# Editing a minibinder against a Flavobacterium Kelch motif protein

The target is a Kelch motif protein from an unclassified Flavobacterium.

Target sequence: MDIEIWETEAELFSGLERPAITYHENIIYFFEDRKMFTYDLKAKQLKEYEIDLSLKYSSMYYYDNKLYIFGGRVETAYSNIASSKVYNIDLENFKNTEPVRTKIFKKEITLAKANE

Starting binder: MLKKVLKKAKKKLKGFKKAELLVVVESLNEDDDSFAYVNFFIFDDKGNLIFKEYYKKDSKKKKKKKKVKILVKKKR

In silico complex, binder last:
């Protein structure tokens, strides 16, 4: 019997209940409730961003250098309201956003001598 | 449990030839930390979501942290 082998690559800074997720050109994007995470599979670098968008259970996809976020629900004290809007994040502008947290996994390090 | 879900995915997808990435999202229940919700996502090499599965997992009062694990299919 053929067995597929899956190896753990990284873990996020915090858990996500049901994130919107998409995958494009070696980068995994996660979004849930004001938080965006990106994991770059080549750099093995995880970044967390704060986004001014409060949605849970949404969907996300990549198209033409933008992330589109749609569906999902907004919870208030009085109701759980389905979202009817489609939001987009321009990845060109996003590159200039400072992440809240950054971590690198399994990085290969070449040590330099302190006194040379 | 990962083994059971992967077996189900293999059957539904008729193998893993196009699968590249597995993402596992584990979150505690917001009202009760005795179990966690687990989401499985499998993507192909073009970024399409080709498999999604959801189930509850007994937490057994381990850590209360929510976890997301990223697993990559081993390449030869």
């Amino acid at each position: 019997m053929d067995i597929e082998i899956w190896e753990t690559e990284a873990e996020l800074f915090s858990g996500l209940e049901r994130p919107a997720i998409t995958y494009h050109e070696n980068i995994i994007y996660f979004f849930e409730d004001r938080k965006m995470f990106t994991y770059d599979l080549k750099a093995k670098q995880l970044k967390e961003y704060e986004i001014d968008l409060s949605l849970k259970y949404s969907s996300m996809y990549y198209y033409d250098n933008k992330l589109y976020i749609f569906g999902g629900r907004v919870e208030t004290a009085y109701s759980n309201i389905a979202s009817s809007k489609v939001y987009n994040i321009d990845l060109e502008n996003f590159k200039n956003t400072e992440p809240v947290r950054t971590k690198i996994f399994k990085k290969e390090i070449t040590l330099a001598k302190a006194n040379e | 449990m990962l083994k059971k879900v992967l077996k189900k995915a293999k059957k539904k997808l008729k193998g893993f030839k196009k699968a590249e990435l597995l993402v596992v999202v584990e979150s505690l229940n917001e009202d009760d930390d005795s179990f966690a919700y687990v989401n499985f996502f499998i993507f192909d090499d073009k970024g399409n979501l080709i498999f999604k599965e959801y189930y509850k997992k007994d937490s057994k009062k381990k850590k209360k942290k929510k976890k997301v694990k990223i697993l990559v299919k081993k390449k030869r």

Every structure and binding outcome here is a computed prediction, not a measurement.

## K10I+K67R

Binder K10, in the helix, grazes target D2, while K67, in strand 4, grazes target G15. The modelled interface after K10I+K67R is more stable. This becomes the best design so far, the base for further edits until something beats it.

The binder shifts: I10 rests against target E4 and W6, and R67 forms a salt bridge with target E11. Either the added nonpolar contact or the charge pair could explain the gain.

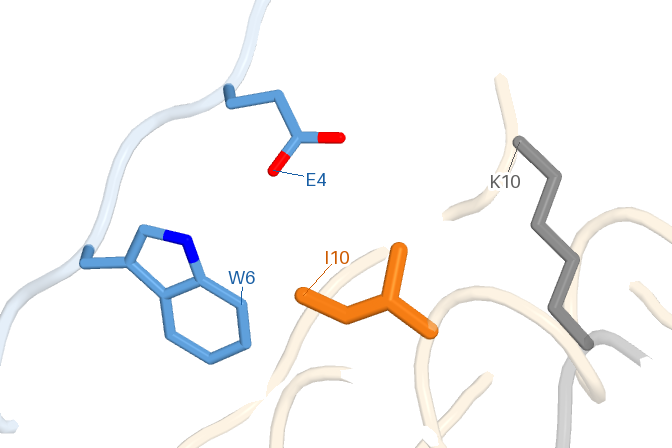
K10I beside target E4 and W6, with the old side chain gray, the new one orange and target residues blue. These views use one predicted model apiece and draw its polar contacts as dashes; the description keeps to bonds found in a majority of the models.

## F43Y+G47M

Binder F43, in strand 2, lies against target I21, T22 and Y23, and loop residue G47 skims that same tyrosine. The prediction for F43Y+G47M is essentially unaltered binding, so neither edit is kept.

Y43 only brushes target Y23 and E25, while M47 settles against target E25 and N26. Packing gained in the loop may offset packing lost on the strand.

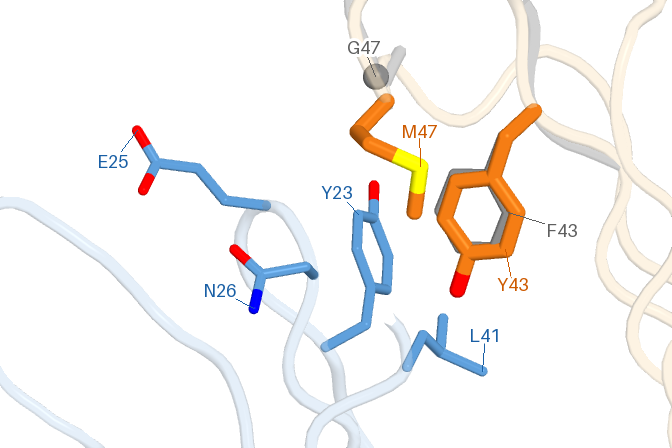
F43Y+G47M with target Y23, E25, N26 and L41.

## K56F+K65R

Binder K56, in strand 3, lightly touches target R18, as K65, in strand 4, does target F13. Should the binder carry K56F+K65R, its affinity is predicted to fall.

F56 still only grazes target R18, and R65 finds no steady partner. These marginal contacts do not explain the loss.

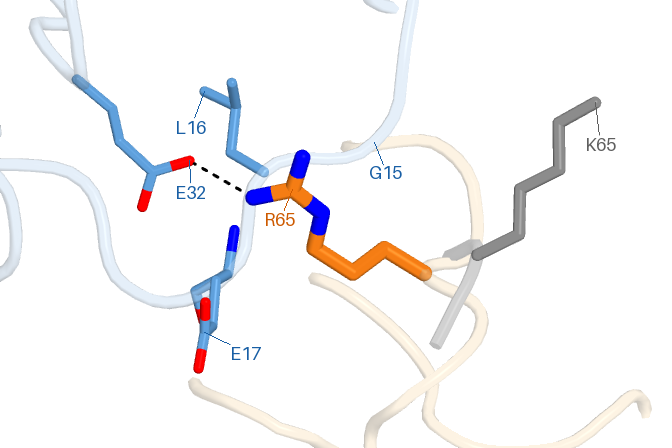
K65R with target G15, L16, E17 and E32.

## Y54R+V72T

Binder Y54, in strand 3, leans on target R18, and V72, in strand 4, on target E9 and L41. Where Y54R+V72T is made, predicted affinity slips.

In a shifted pose, T72 makes a backbone hydrogen bond with target E7 and reaches target I109, T110 and L111. However, R54 puts a positive charge beside target R18, and that repulsion may outweigh the new contacts.

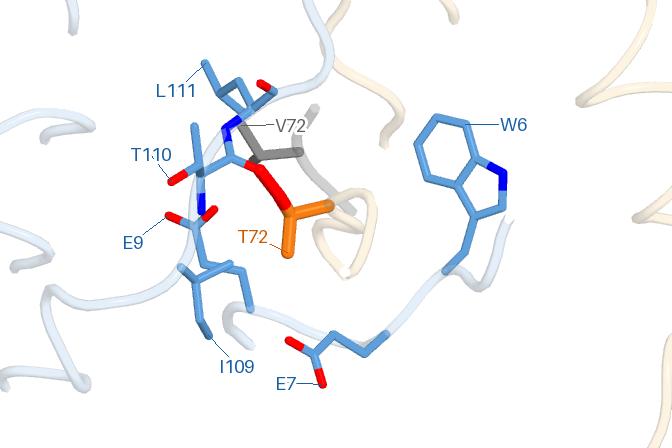
V72T with target W6, E7, E9, I109, T110 and L111.

## K65I+L71F

In the binder's strand 4, K65 brushes target F13 and L71 sits against target W6. K65I+L71F renders the binder far less potent at binding in the model.

No reliable pose emerges, so there are no new contacts to interpret. One possibility is that a rigid phenyl ring fits poorly beside the target's tryptophan.

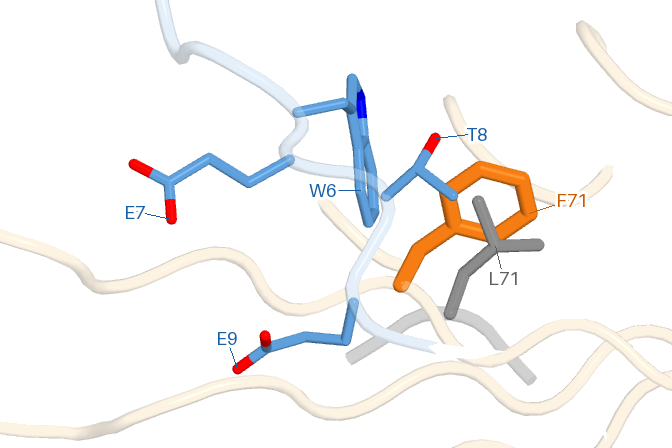
L71F with target W6, E7, T8 and E9.

## L28P+R67K

Binder L28, in strand 1, has no lasting target contact, while R67 holds the salt bridge to target E11. L28P+R67K is expected to weaken the complex greatly.

The binder cannot be placed with confidence. Proline lacks the backbone NH used in strand pairing and may disturb the fold, while lysine may replace arginine poorly. The two effects cannot be separated here.

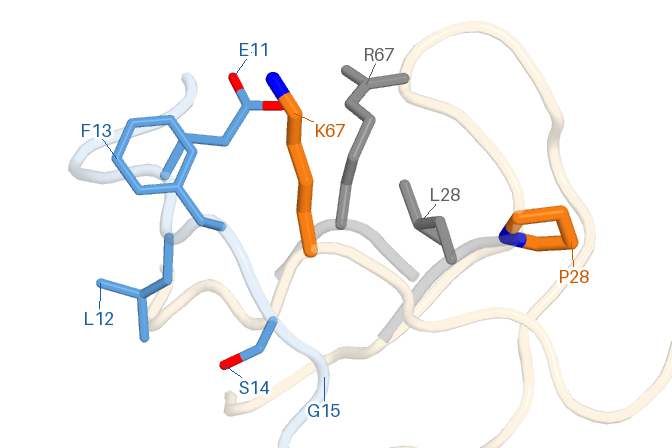
L28P+R67K laid onto the earlier pose, with target E11, L12, F13, S14 and G15.

## I10K+V72Q

Binder I10 contacts target E4 and W6, and V72 contacts target E9 and L41. After I10K+V72Q, the interface is predicted to be more stable. This is now the best design so far, carrying K67R and V72Q with the original K10 restored.

K10 only skims the target's N-terminus. Q72 lies against target E9 and pairs backbones with target E7, and the shifted binder brings L21 back to target I28 and L22 back to target W6. Glutamine's long polar side chain may suit this acidic edge. The backbone bond alone is an unlikely explanation, since T72 and the starting design also make it.

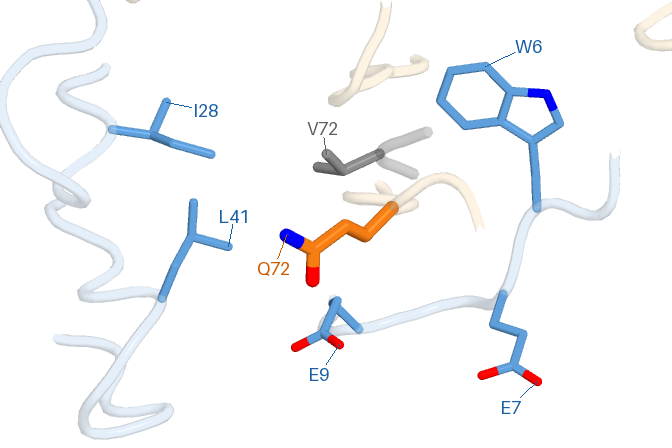
V72Q with target W6, E7, E9, I28 and L41.

## V25N+D45K

Binder V25, in strand 1, nestles against target L16, E17 and P19, while loop residue D45 has no steady partner. The model reports impaired binding for V25N+D45K.

N25 hydrogen bonds to the backbone of target E17, but binder N39 loses its own bond there. K45 merely grazes target Y23. The design seems to give up nonpolar packing just to exchange one hydrogen bond for another.

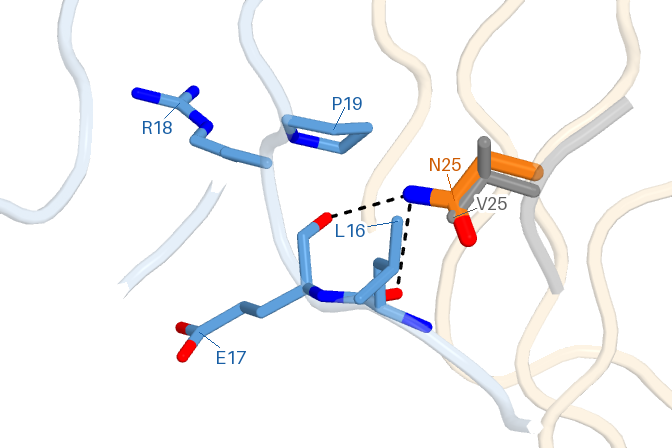
V25N with target L16, E17, R18 and P19.

## K10I+V25N

Binder K10 lightly touches target M1, D2 and E4, and V25 covers target L16, E17 and P19. With K10I+V25N, affinity is expected to fall sharply.

I10 only brushes target W6 this time, and N25 scarcely reaches valine's former partners. The pose moves, and binder L21 loses target Y23 and I28. This again suggests that asparagine suits position 25 poorly, and that isoleucine at 10 is no dependable anchor.

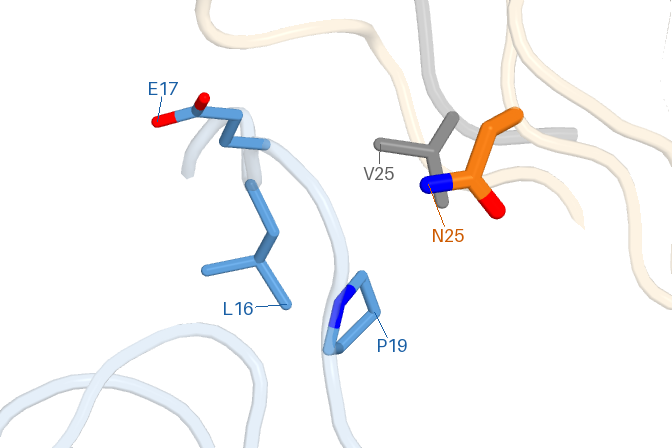
V25N with target L16, E17 and P19.

## V25Y+F41Y

Binder V25 meets target L16, E17 and P19, while F41, in strand 2, rests on target I21. Where V25Y+F41Y is made, computed affinity drops steeply.

Y41 keeps its contact, but Y25 retains only target P19. Binder Y37 and N39 lose their hydrogen bonds to the target backbone at L16 and E17. A bulky ring at 25 may prevent a close fit to this loop.

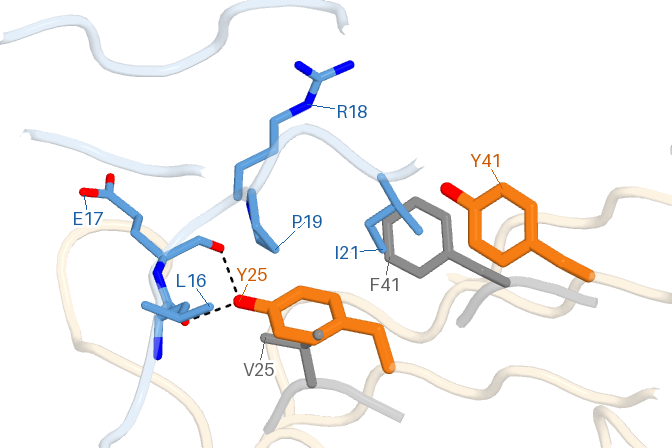
V25Y+F41Y with target L16, E17, R18, P19 and I21.

## N39R+V68K

Binder N39, in strand 2, hydrogen bonds to the backbone of target E17. V68, in strand 4, pairs backbones with target L12 and tucks among target L12, G15, L16 and F30. N39R+V68K makes for a far less potent binder in the prediction.

No trustworthy pose results. Burying lysine's charge in a nonpolar pocket is probably costly, and arginine may be too long to reproduce asparagine's bond.

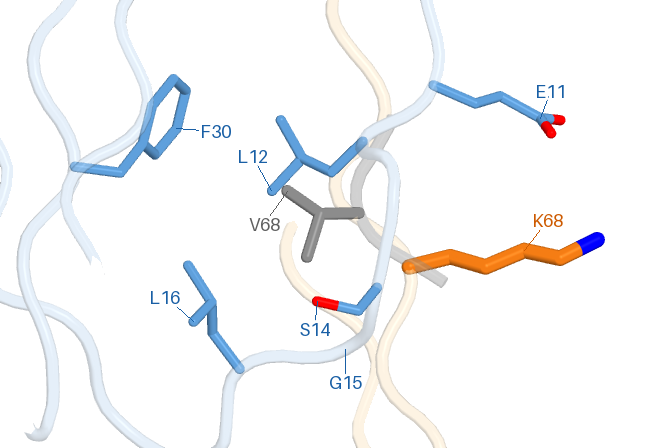
V68K with target E11, L12, S14, G15, L16 and F30.

## A19V+V68I

Binder A19, in a loop, touches target W6, and V68 occupies the pocket lined by target L12, G15, L16 and F30. A19V+V68I is expected to weaken the complex severely.

The model settles on no convincing arrangement. Both edits stay nonpolar and add little bulk, which suggests that at least one site has no room to spare.

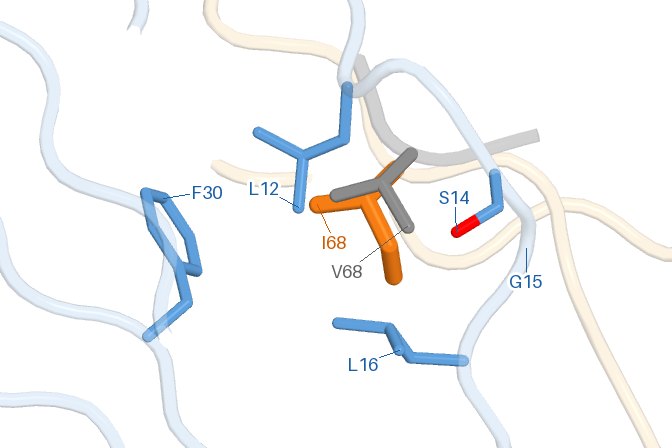
V68I with target L12, S14, G15, L16 and F30.

## A19E+R76M

Binder A19 sits against target W6, and the C-terminal R76 grazes target I5. The modelled interface after A19E+R76M is less stable.

Neither new residue holds a target contact, and the shifted binder's V25 loses target E17 and P19. As with valine, a side chain larger than alanine may fit poorly at 19.

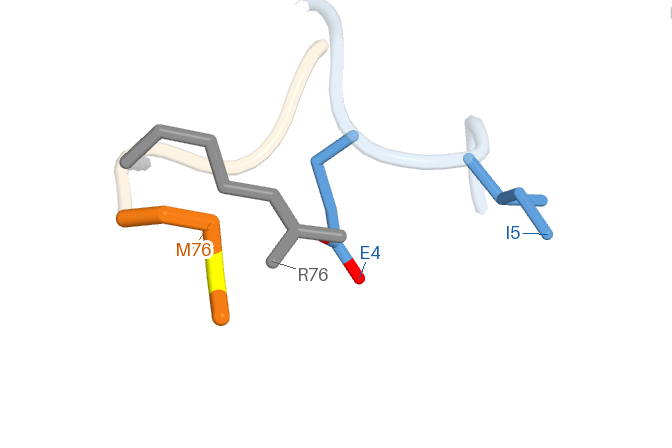
R76M with target E4 and I5.

## F43K+R67D

Binder F43 covers target I21 and Y23, and R67 lies against target E11. The prediction for F43K+R67D is impaired binding.

K43 keeps only target Y23, and D67 places a negative charge near target E11. Binder L21 also leaves target Y23, I28 and L41. Repulsion and lost nonpolar packing could both contribute.

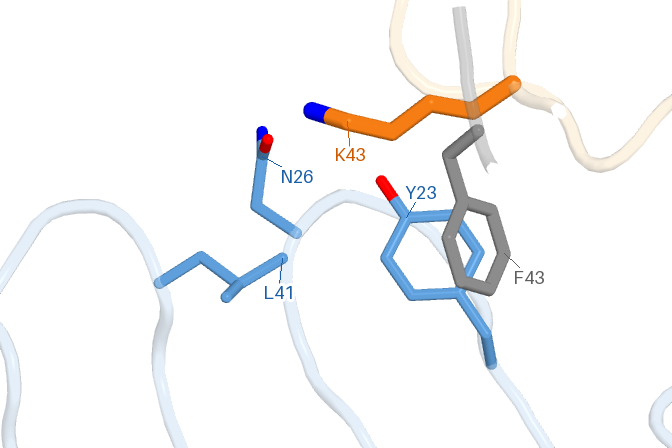
F43K with target Y23, N26 and L41.

## K3R+K73E

Binder K3, in the helix, brushes target N115, while K73, in strand 4, lies along target E4 and W6. Should the binder carry K3R+K73E, its predicted affinity falls a long way.

R3 has no steady contact. E73 still touches target W6 but sits close to the like-charged target E4, and the pose shifts. That repulsion is the likelier cause.

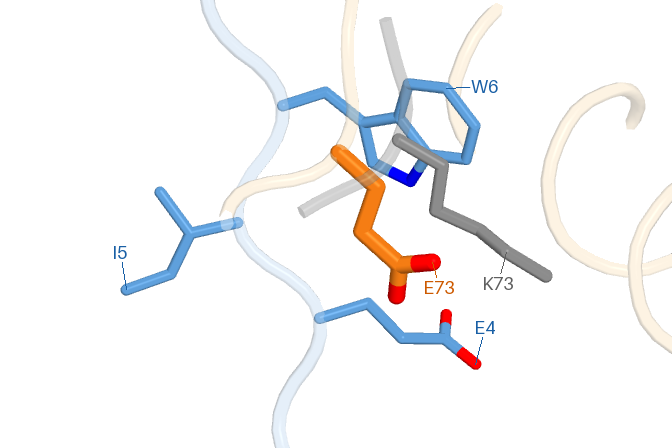
K73E with target E4, I5 and W6.

## L22F+K66T

Binder L22, in strand 1, presses on target W6, and K66, in strand 4, skims target G15. With L22F+K66T, computed affinity slips.

F22 stays on target W6, and T66 hydrogen bonds to the target backbone at L12, S14 and G15. As the binder moves, though, L6 loses target W6 and V25 loses target E17 and P19. The new bonds apparently do not repay the lost packing.

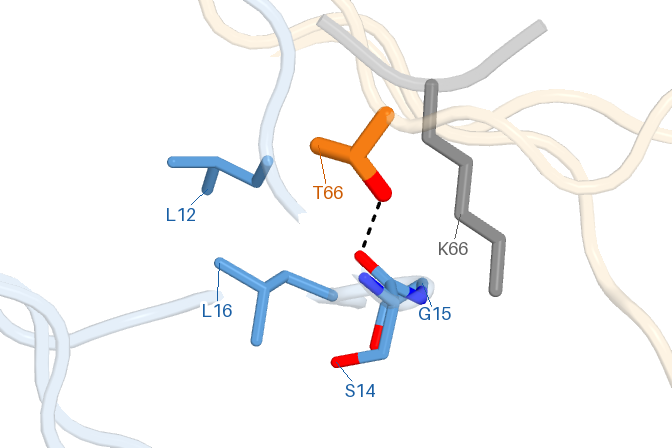
K66T with target L12, S14, G15 and L16.

## Y54Q+R67A

Binder Y54 hydrogen bonds to target E17 and leans on target R18, while R67 contacts target E11. Y54Q+R67A is predicted to render the binder much less potent at binding.

Q54 keeps target R18 and bonds to the backbone of target E17, but A67 only grazes target A10. Binder V68 loses its backbone bond with target L12, so the arginine may help hold strand 4 in place.

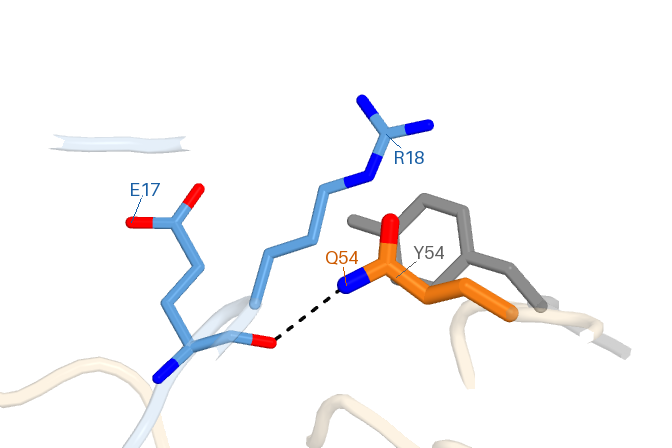
Y54Q with target E17 and R18.

## The final design: K67R+V72Q

The best design overall comes from I10K+V72Q and differs from the start only by K67R+V72Q. It is predicted to bind far better than the starting binder, with moderate confidence in the modelled interface.

Final binder: MLKKVLKKAKKKLKGFKKAELLVVVESLNEDDDSFAYVNFFIFDDKGNLIFKEYYKKDSKKKKKKKRVKILQKKKR

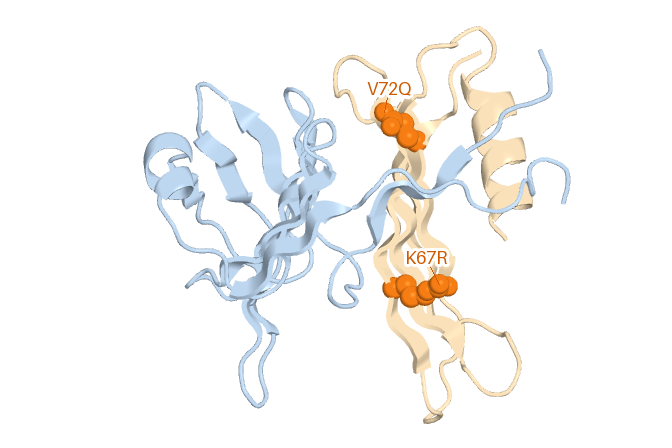
The final complex, with the target pale blue, the binder pale orange and the K67R and V72Q side chains as orange spheres.

## What this target wants from a binder

The predictions favor a binder strand that pairs with the target backbone between I5 and L12, through binder positions 68, 70, 72 and 74. Because every design changes two residues, individual side-chain preferences remain inferences.

The core appears to need closely fitted nonpolar residues: binder V68 and I70 near target F30, V25 against target L16 and P19, and L21, F41 and F43 over the patch around target I21 and Y23. Binder L6, A19, L22 and L71 surround target W6.

At the edges, the predictions favor binder arginine at 67 beside target E11, lysine at 73 near target E4, and glutamine at 72 by target E9. Binder Y37, N39 and Y54 supply hydrogen bonds to target L16 and E17.

They disfavor like charges facing target E4, E11 or R18, larger or more polar side chains at binder positions 19, 25 and 68, proline in strand 1, and hydrogen bonds gained at the expense of core packing.